Designing a minibinder against a Cuniculiplasma phosphatidylethanolamine-binding protein

Target, the phosphatidylethanolamine-binding protein from Cuniculiplasma: MSFEMQVDAIKYGEEISDKYTCKGQNISPEIKWKDAPSSTKEIVLFMDDPDARRKSFNHWCMRNIQSSVGTIHENVPISEKTQEGWIQLKNDFGKNGYGGPCPPGKKTHKYTVTLYALVRPLNDHETADRESMRKLCETLMVKKVTWMFTYGNK

Starting binder, 92 residues: MISFEGMSPAEQARVRAEAQREFQRRADRLFRRWQALERRGAPGAPKVEIPILYILRLVEDAAAPEITAEFLNDLRDFLAEQERKVAAIERR

In silico complex, binder last:
Amino acid sequence: MSFEMQVDAIKYGEEISDKYTCKGQNISPEIKWKDAPSSTKEIVLFMDDPDARRKSFNHWCMRNIQSSVGTIHENVPISEKTQEGWIQLKNDFGKNGYGGPCPPGKKTHKYTVTLYALVRPLNDHETADRESMRKLCETLMVKKVTWMFTYGNK
Amino acid sequence: MISFEGMSPAEQARVRAEAQREFQRRADRLFRRWQALERRGAPGAPKVEIPILYILRLVEDAAAPEITAEFLNDLRDFLAEQERKVAAIERR
């Protein structure tokens, strides 16, 4: 069995619907996973645009997700803490939650959604800086899974 | 239309810095206009929030040495697009 994920009814590498972007409703897509390692103590989600100019641009960062949940519903509201107890950190737009693709120009961008299955939960002080937090997740993970999609302004 | 054709690295840096200052002034004003629309609950205001926030972040990097003329022109066009959208909401 292997840790697998899926982003809302979209094949790996395909273009995401305007619905999930600044040209449409700009709401988060549904995220599903299965077979997270049994040793997993926390799932952490990152959505990034690694094709951003100087550095990766963070669109979404959420932690405190139990591996047994298996599904993050569509349209997670902007909030520091959701009703489910999920904690949303400030993205690079300055919002606690999802900010969809919004590239200027016509170039197609690649976006990644990564779920980290961690051997222990993160502490609050370990989440202040997105880059440091990502590096720590790379250290603490039992496994990660990455989904990729595209969006271009056509 | 911004072009770096025939320019030295120093000339390109001046063009980037000048563009960044212009875009910063416009983006700051656009953000304040959007805030005013948000405070009064204007129906179209939520749709322009993310584009405006993104512009503010992209402008921070606009003077960096790896920035191309194409990037600056795309950013200028995108900023102008949001300025038009905000103006339309203000007229409602």

The site combined a largely nonpolar patch on the target (Cys22, Phe57, Phe93, Cys102 and Pro104) with a basic rim (Arg53, Arg54, Lys95 and Lys107). The binder's second helix covered the patch with Ile50, Pro51, Tyr54 and Leu58, helped by Phe78 from the third helix, while its acidic residues met the rim. All structures and binding outcomes here were computed, not measured. Each design was built on and compared with the best so far, called the reference, and mutations always refer to the binder.

1. Glu38Gln/Ile50Leu/Ala64Ser was expected to raise affinity for the target. Position 50, on the second helix, kept its contact with target Phe93 but traded Cys102 for Gly99, and binder Asp61 picked up target Arg53. Gln38 had no steady target contact, and loop residue 64 still only grazed target Arg54. Leucine may have fitted the patch better and generally suits helices, though its effect was not isolated. All three mutations were carried forward.

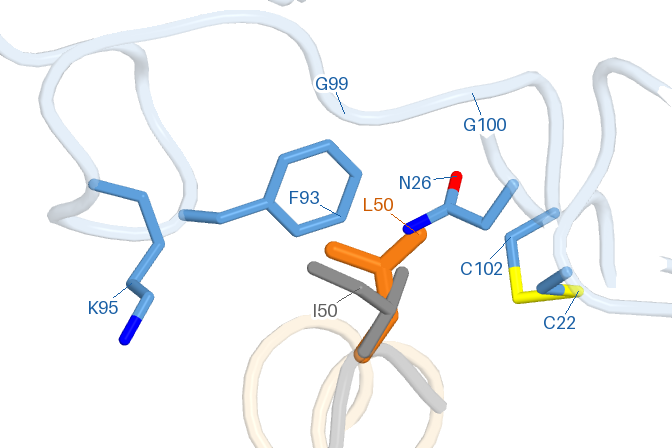
Ile50Leu near target Phe93, Gly99 and Cys102, with the old side chain gray, the new one orange and target residues blue. The close-ups each come from a single predicted structure, whose polar contacts are dashed; some don't hold up in repeat predictions, and the text doesn't count them.

2. The Leu58Met/Glu60Lys/Phe78Ile variant looked like a far worse binder than the reference in the prediction, with no reliable docked structure. Binder Leu58 and Phe78 had both rested against target Pro104, and an aromatic ring is a good partner for proline. Lys60 also put a positive charge near target Arg53. Either disturbed packing or repulsion could have been responsible.

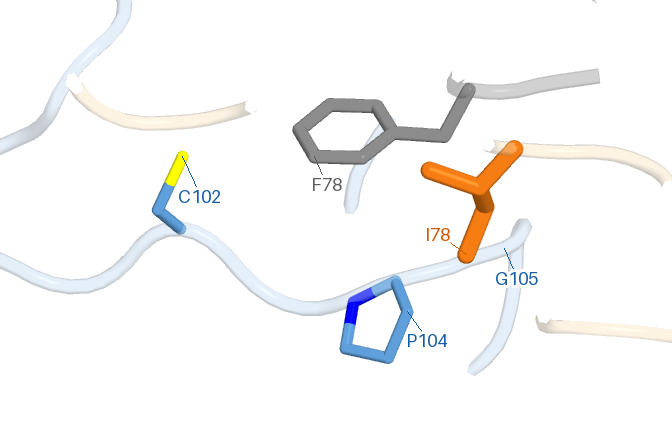
Phe78Ile beside target Cys102, Pro104 and Gly105.

3. In terms of predicted binding, Leu50Phe/Asp61Trp/Asp74Ile was a large step backward. Trp61, on the second helix, lay against target Lys55 and Phe57 but gave up the aspartate's salt bridge to Arg53. Ile74, on the third, lost target Gly105, and binder Leu58 came off Pro104. Phe50 added target Lys95, but extra hydrophobic bulk apparently could not make up for these losses.

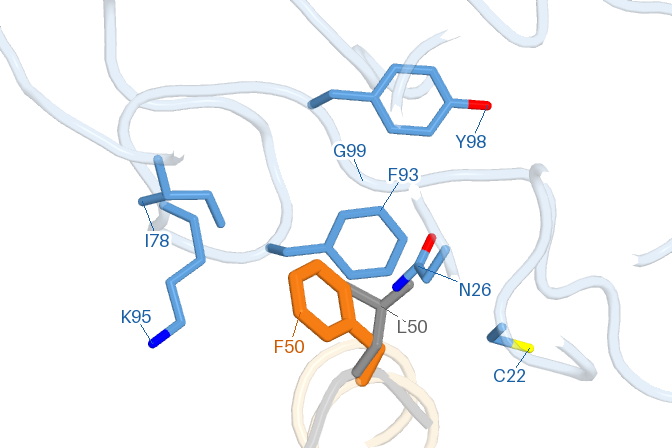
Leu50Phe among target Phe93, Lys95 and Gly99.

4. Tyr54Trp/Glu60Asp/Asp74Ser came out as strongly unfavorable for modelled binding, and the binder could not be placed with confidence. Its Tyr54 had occupied the middle of the patch, touching target Phe57, Phe93, Cys102 and Pro104, where tryptophan may have been too large. Ser74 also replaced a residue that had met target Pro104 and Gly105, whereas position 60 had been peripheral.

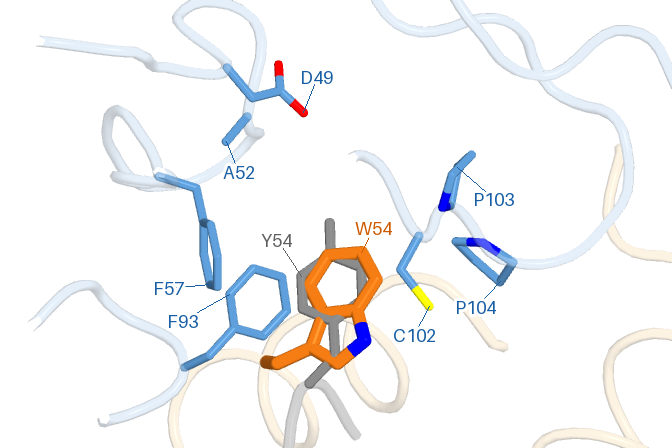
Tyr54Trp surrounded by target Phe57, Phe93, Cys102 and Pro104.

5. The predicted effect of Pro51Asn/Ser64Gln/Glu70Asp on binding was a large reduction. Asn51 still met target Cys22 and Cys102, but brought a polar amide to that nonpolar surface. The shorter Asp70, on the third helix, lost the salt bridge to target Lys107, and binder Leu53 slipped off Lys95. Closer contact between Gln64 and target Arg54 evidently did not compensate.

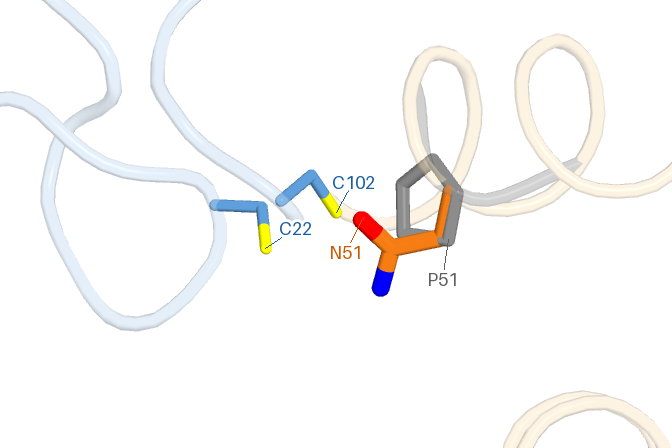
Pro51Asn next to target Cys22 and Cys102.

6. Glu5Phe/Tyr54Gln/Leu58Ala was expected to lower affinity sharply. Gln54 retained three of the tyrosine's partners but lost target Phe57. Ala58 no longer reached target Pro104, and binder Asp74 lost that contact too. Position 5 stayed outside the interface, so the likelier cause was the removal of nonpolar surface from the center.

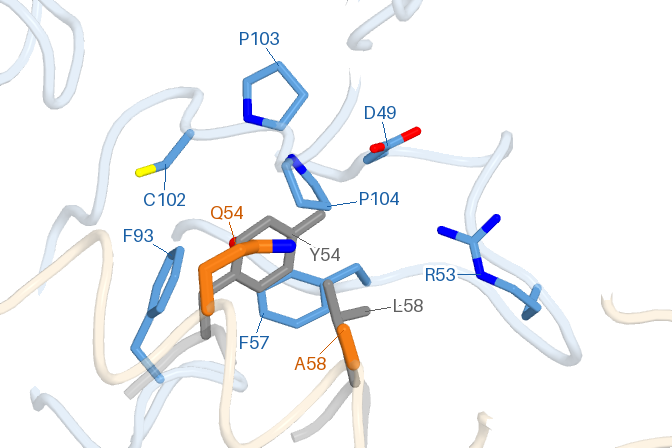
Tyr54Gln and Leu58Ala facing target Phe57, Phe93 and Pro104.

7. The Glu49Arg/Leu50Pro/Arg57Glu variant was modelled as a much poorer binder, with no dependable binding geometry. Glu49 had formed a salt bridge with target Lys95, which arginine would repel. Arg57 had lain against target Phe57 and hydrogen-bonded to the Asp92 backbone, where glutamate would be a poor substitute. Proline at 50 may also have distorted the second helix.

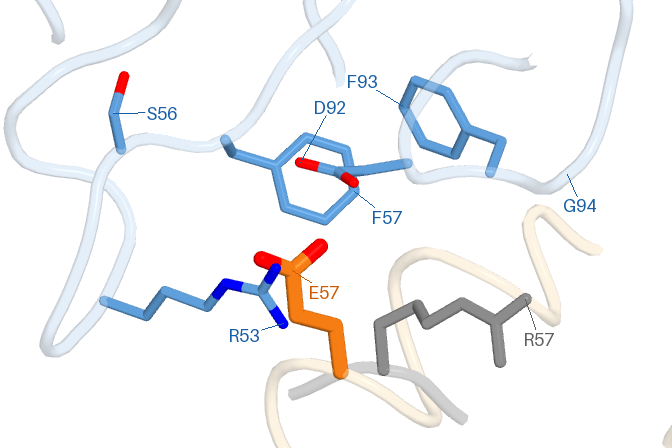
Arg57Glu, overlaid on the earlier design's pose, near target Phe57, Asp92 and Phe93.

8. For computed binding, Leu50Met/Leu53Phe/Asp74Asn was a major setback, and its placement on the target was uncertain. The two binder leucines had shared target Phe93, with Leu50 also touching Gly99 and Leu53 touching Lys95. Their replacements were still hydrophobic, so shape may have mattered, although the loss of charge at 74 could also have contributed.

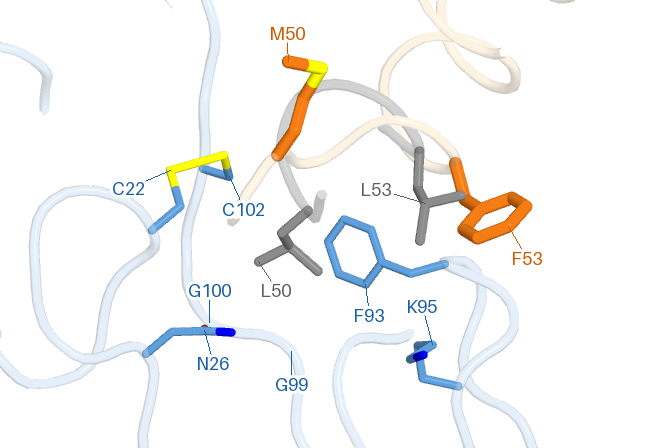
Leu50Met and Leu53Phe, overlaid on the earlier design's pose, by target Phe93, Lys95 and Gly99.

9. Glu49Asp/Asp61Asn/Glu70Asp was predicted to be highly unfavorable, and no convincing complex emerged. The original residues had formed salt bridges with target Lys95, Arg53 and Lys107, respectively. Shortening two and neutralizing the third looked conservative, but probably weakened all three pairings at once.

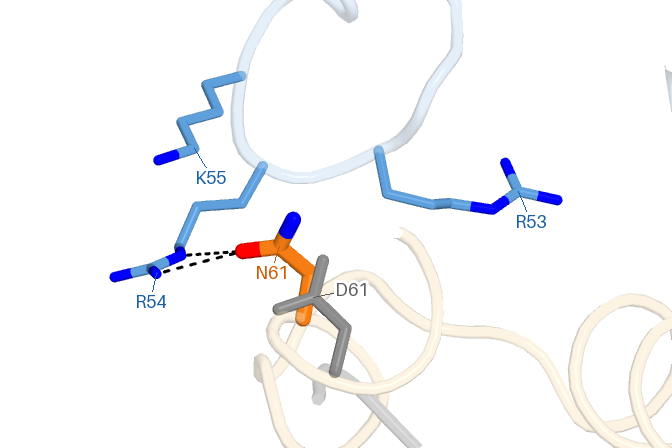
Asp61Asn alongside target Arg53, Arg54 and Lys55.

10. The effect of Pro51Arg/Glu66Gln/Asp74Leu on modelled binding was a steep drop. Arg51 kept target Cys22 and Cys102 and even added a hydrogen bond to the Cys22 backbone. Leu74 preserved the contacts with target Pro104 and Gly105, while loop residue Gln66 drew back from Arg54. The contacts explained little, but all three mutations made the binder more positive against a basic site.

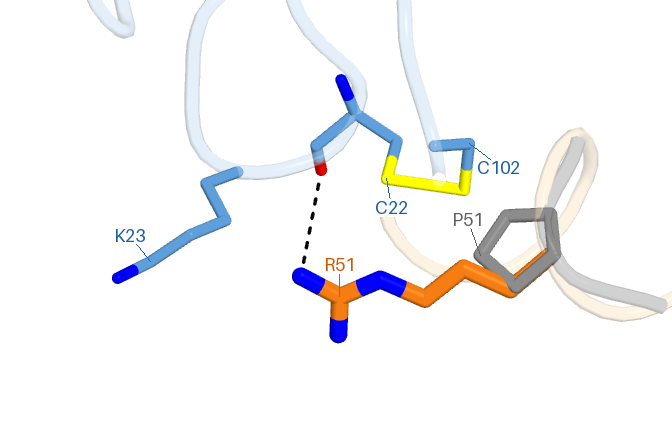
Pro51Arg beside target Cys22, Lys23 and Cys102.

11. Leu53Asp/Arg57His/Phe78Arg was expected to weaken affinity greatly, and the model found no trustworthy arrangement. Charged side chains replaced the hydrophobic ones that had covered target Phe93 and Pro104, which would be costly to bury. Histidine was also probably too short to reproduce the hydrogen bond from binder Arg57 to the target's Asp92 backbone.

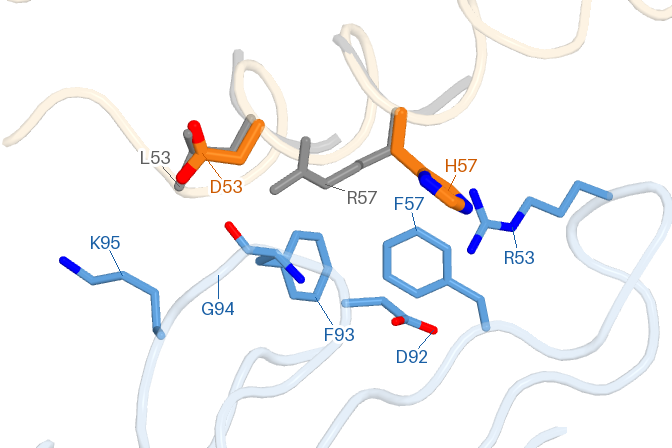
Arg57His and Leu53Asp, overlaid on the earlier design's pose, near target Phe57, Asp92, Phe93 and Lys95.

12. The Pro51Ala/Arg57Lys/Phe71Asp variant looked like a better binder than the reference in the prediction. On the third helix, Phe71 had only brushed target Ala52, whereas Asp71 lay against Arg53 and made a backbone hydrogen bond to it. Binder Leu58 also gained target Arg53, while Asp61 switched to Arg54. Lys57 kept target Phe57 without the Asp92 hydrogen bond, and Ala51 only grazed Cys102. An acid beside the arginines and a helix-friendly alanine were both plausible contributors. This became the reference, with all three mutations retained.

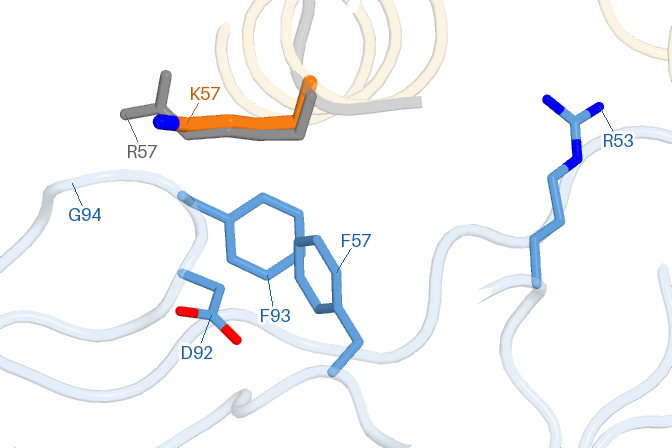
Arg57Lys near target Arg53, Phe57 and Asp92.

13. In predicted binding, Leu50Ile/Asp61Gln/Phe78Ser fell far behind the new reference, with no well-defined docking position. Binder Leu50 had by now nestled against target Cys22, Phe93, Gly99 and Gly100. Besides altering that fit, the design removed the charge that paired with target Arg54 and the ring that covered Pro104.

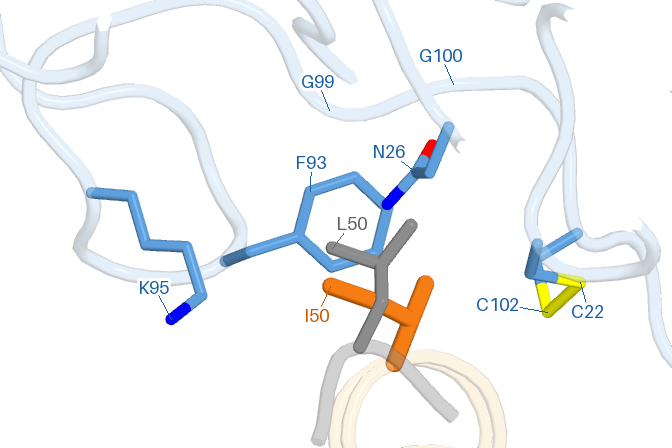
Leu50Ile among target Cys22, Phe93, Gly99 and Gly100.

14. Leu50Ile/Ile52Val/Asp71Tyr was computed to be unfavorable for binding. Ile50 touched target Cys102 in place of Gly99 and Gly100, and position 52 remained outside the interface. Tyr71 lost the backbone hydrogen bond and scarcely met target Arg53, which binder Ile67 also left. This supported leucine at 50 and aspartate at 71, without separating their effects.

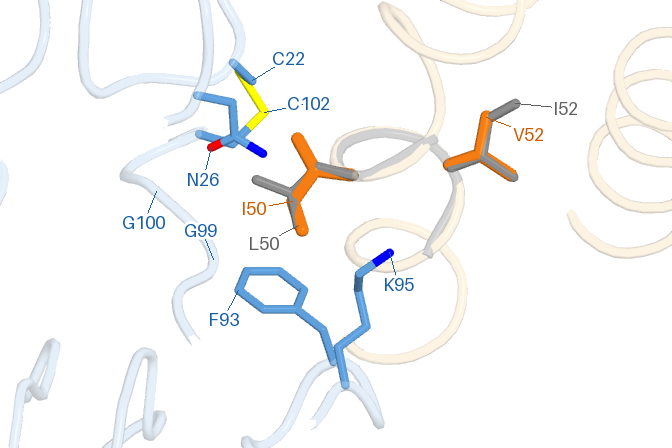
Leu50Ile and Ile52Val, shown with target Cys22, Phe93, Gly99 and Cys102.

15. The modelled effect of Leu53Asn/Tyr54Lys/Leu58Tyr was a large loss of binding. Asn53 and Lys54 formed hydrogen bonds to the target backbone at Phe93 and Cys102, respectively, and Tyr58 added target Phe57. However, position 53 lost target Lys95 and position 54 lost Pro104. The new bonds probably did not repay the cost of putting an amide and a charge on the nonpolar patch.

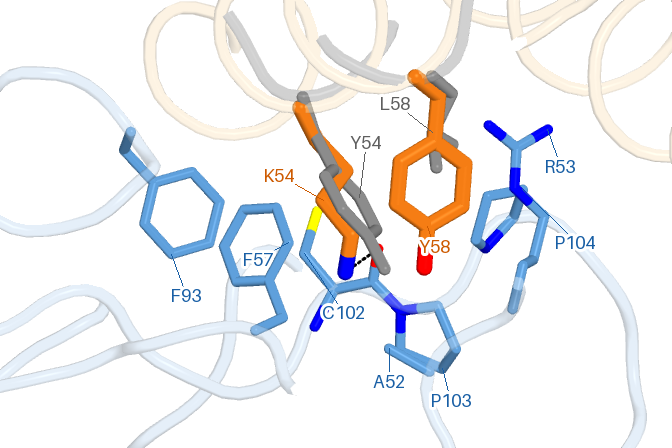
Tyr54Lys and Leu58Tyr facing target Arg53, Phe57, Cys102 and Pro104.

16. Ala51Phe/Leu58Ser/Leu75Gln was expected to cut affinity severely, and the binder's position could not be established. Phenylalanine may have crowded the space by target Cys102, while serine removed the leucine surface that had met target Arg53 and Pro104. Leu75, on the third helix, had hardly touched the target, so its replacement may have affected the binder's own packing.

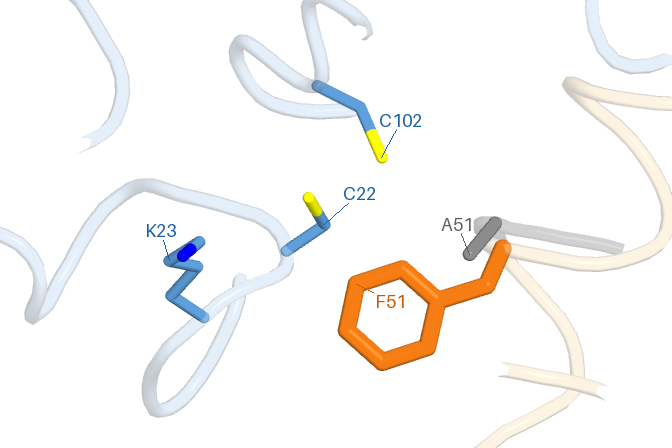
Ala51Phe next to target Cys22, Lys23 and Cys102.

17. The Ile67Met/Leu72Val/Phe78Met variant was predicted to be a far weaker binder. Loop residue Met67 largely let go of target Arg53, Met78 still touched Pro104, and position 72 had no steady target contact before or after. These modest changes did not fully explain the drop, though flexible methionines may have packed less firmly.

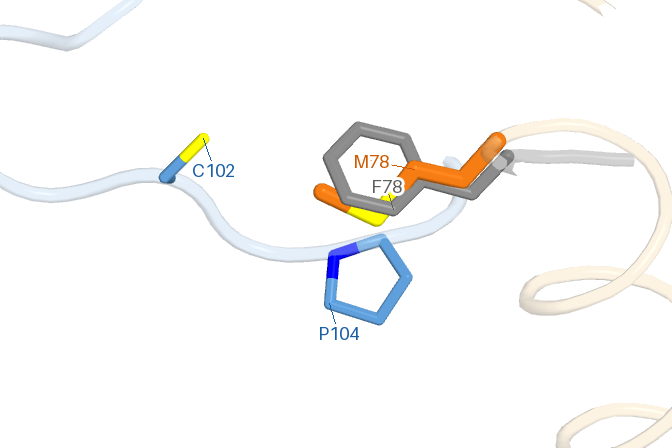
Phe78Met against target Cys102 and Pro104.

Design 12 was the best overall. It carried Glu38Gln/Ile50Leu/Pro51Ala/Arg57Lys/Ala64Ser/Phe71Asp, had a confidently modelled interface and was predicted to bind far better than the starting design.

Its sequence: MISFEGMSPAEQARVRAEAQREFQRRADRLFRRWQALQRRGAPGAPKVELAILYILKLVEDAASPEITAEDLNDLRDFLAEQERKVAAIERR

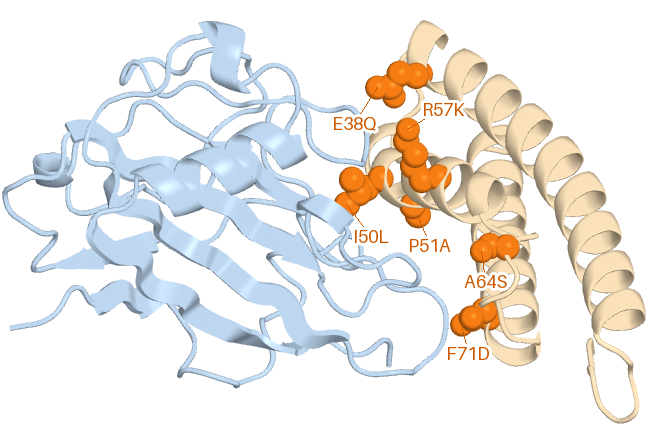
The whole final complex, with the target pale blue, the binder pale orange and side chains that differ from the start as orange spheres.

Since mutations always came in threes, preferences at single positions remained inferences. The predictions favored a closely fitted hydrophobic center on the binder: Tyr54 across target Phe57, Phe93, Cys102 and Pro104, Leu50 by Phe93 and Gly99, Leu53 against Lys95, and Leu58 and Phe78 on Pro104. They favored a small residue at binder position 51 and a long basic one at 57, beside target Phe57.

Around that center, the predictions favored acids: binder Glu49 for target Lys95, Asp61 for Arg54, Asp71 by Arg53 (with Ile67 alongside), and Asp74 by Pro104 and Gly105. They disfavored designs that shortened or neutralized these acids, put polar groups in the center, or resized its hydrophobic side chains, even when new contacts or hydrogen bonds appeared.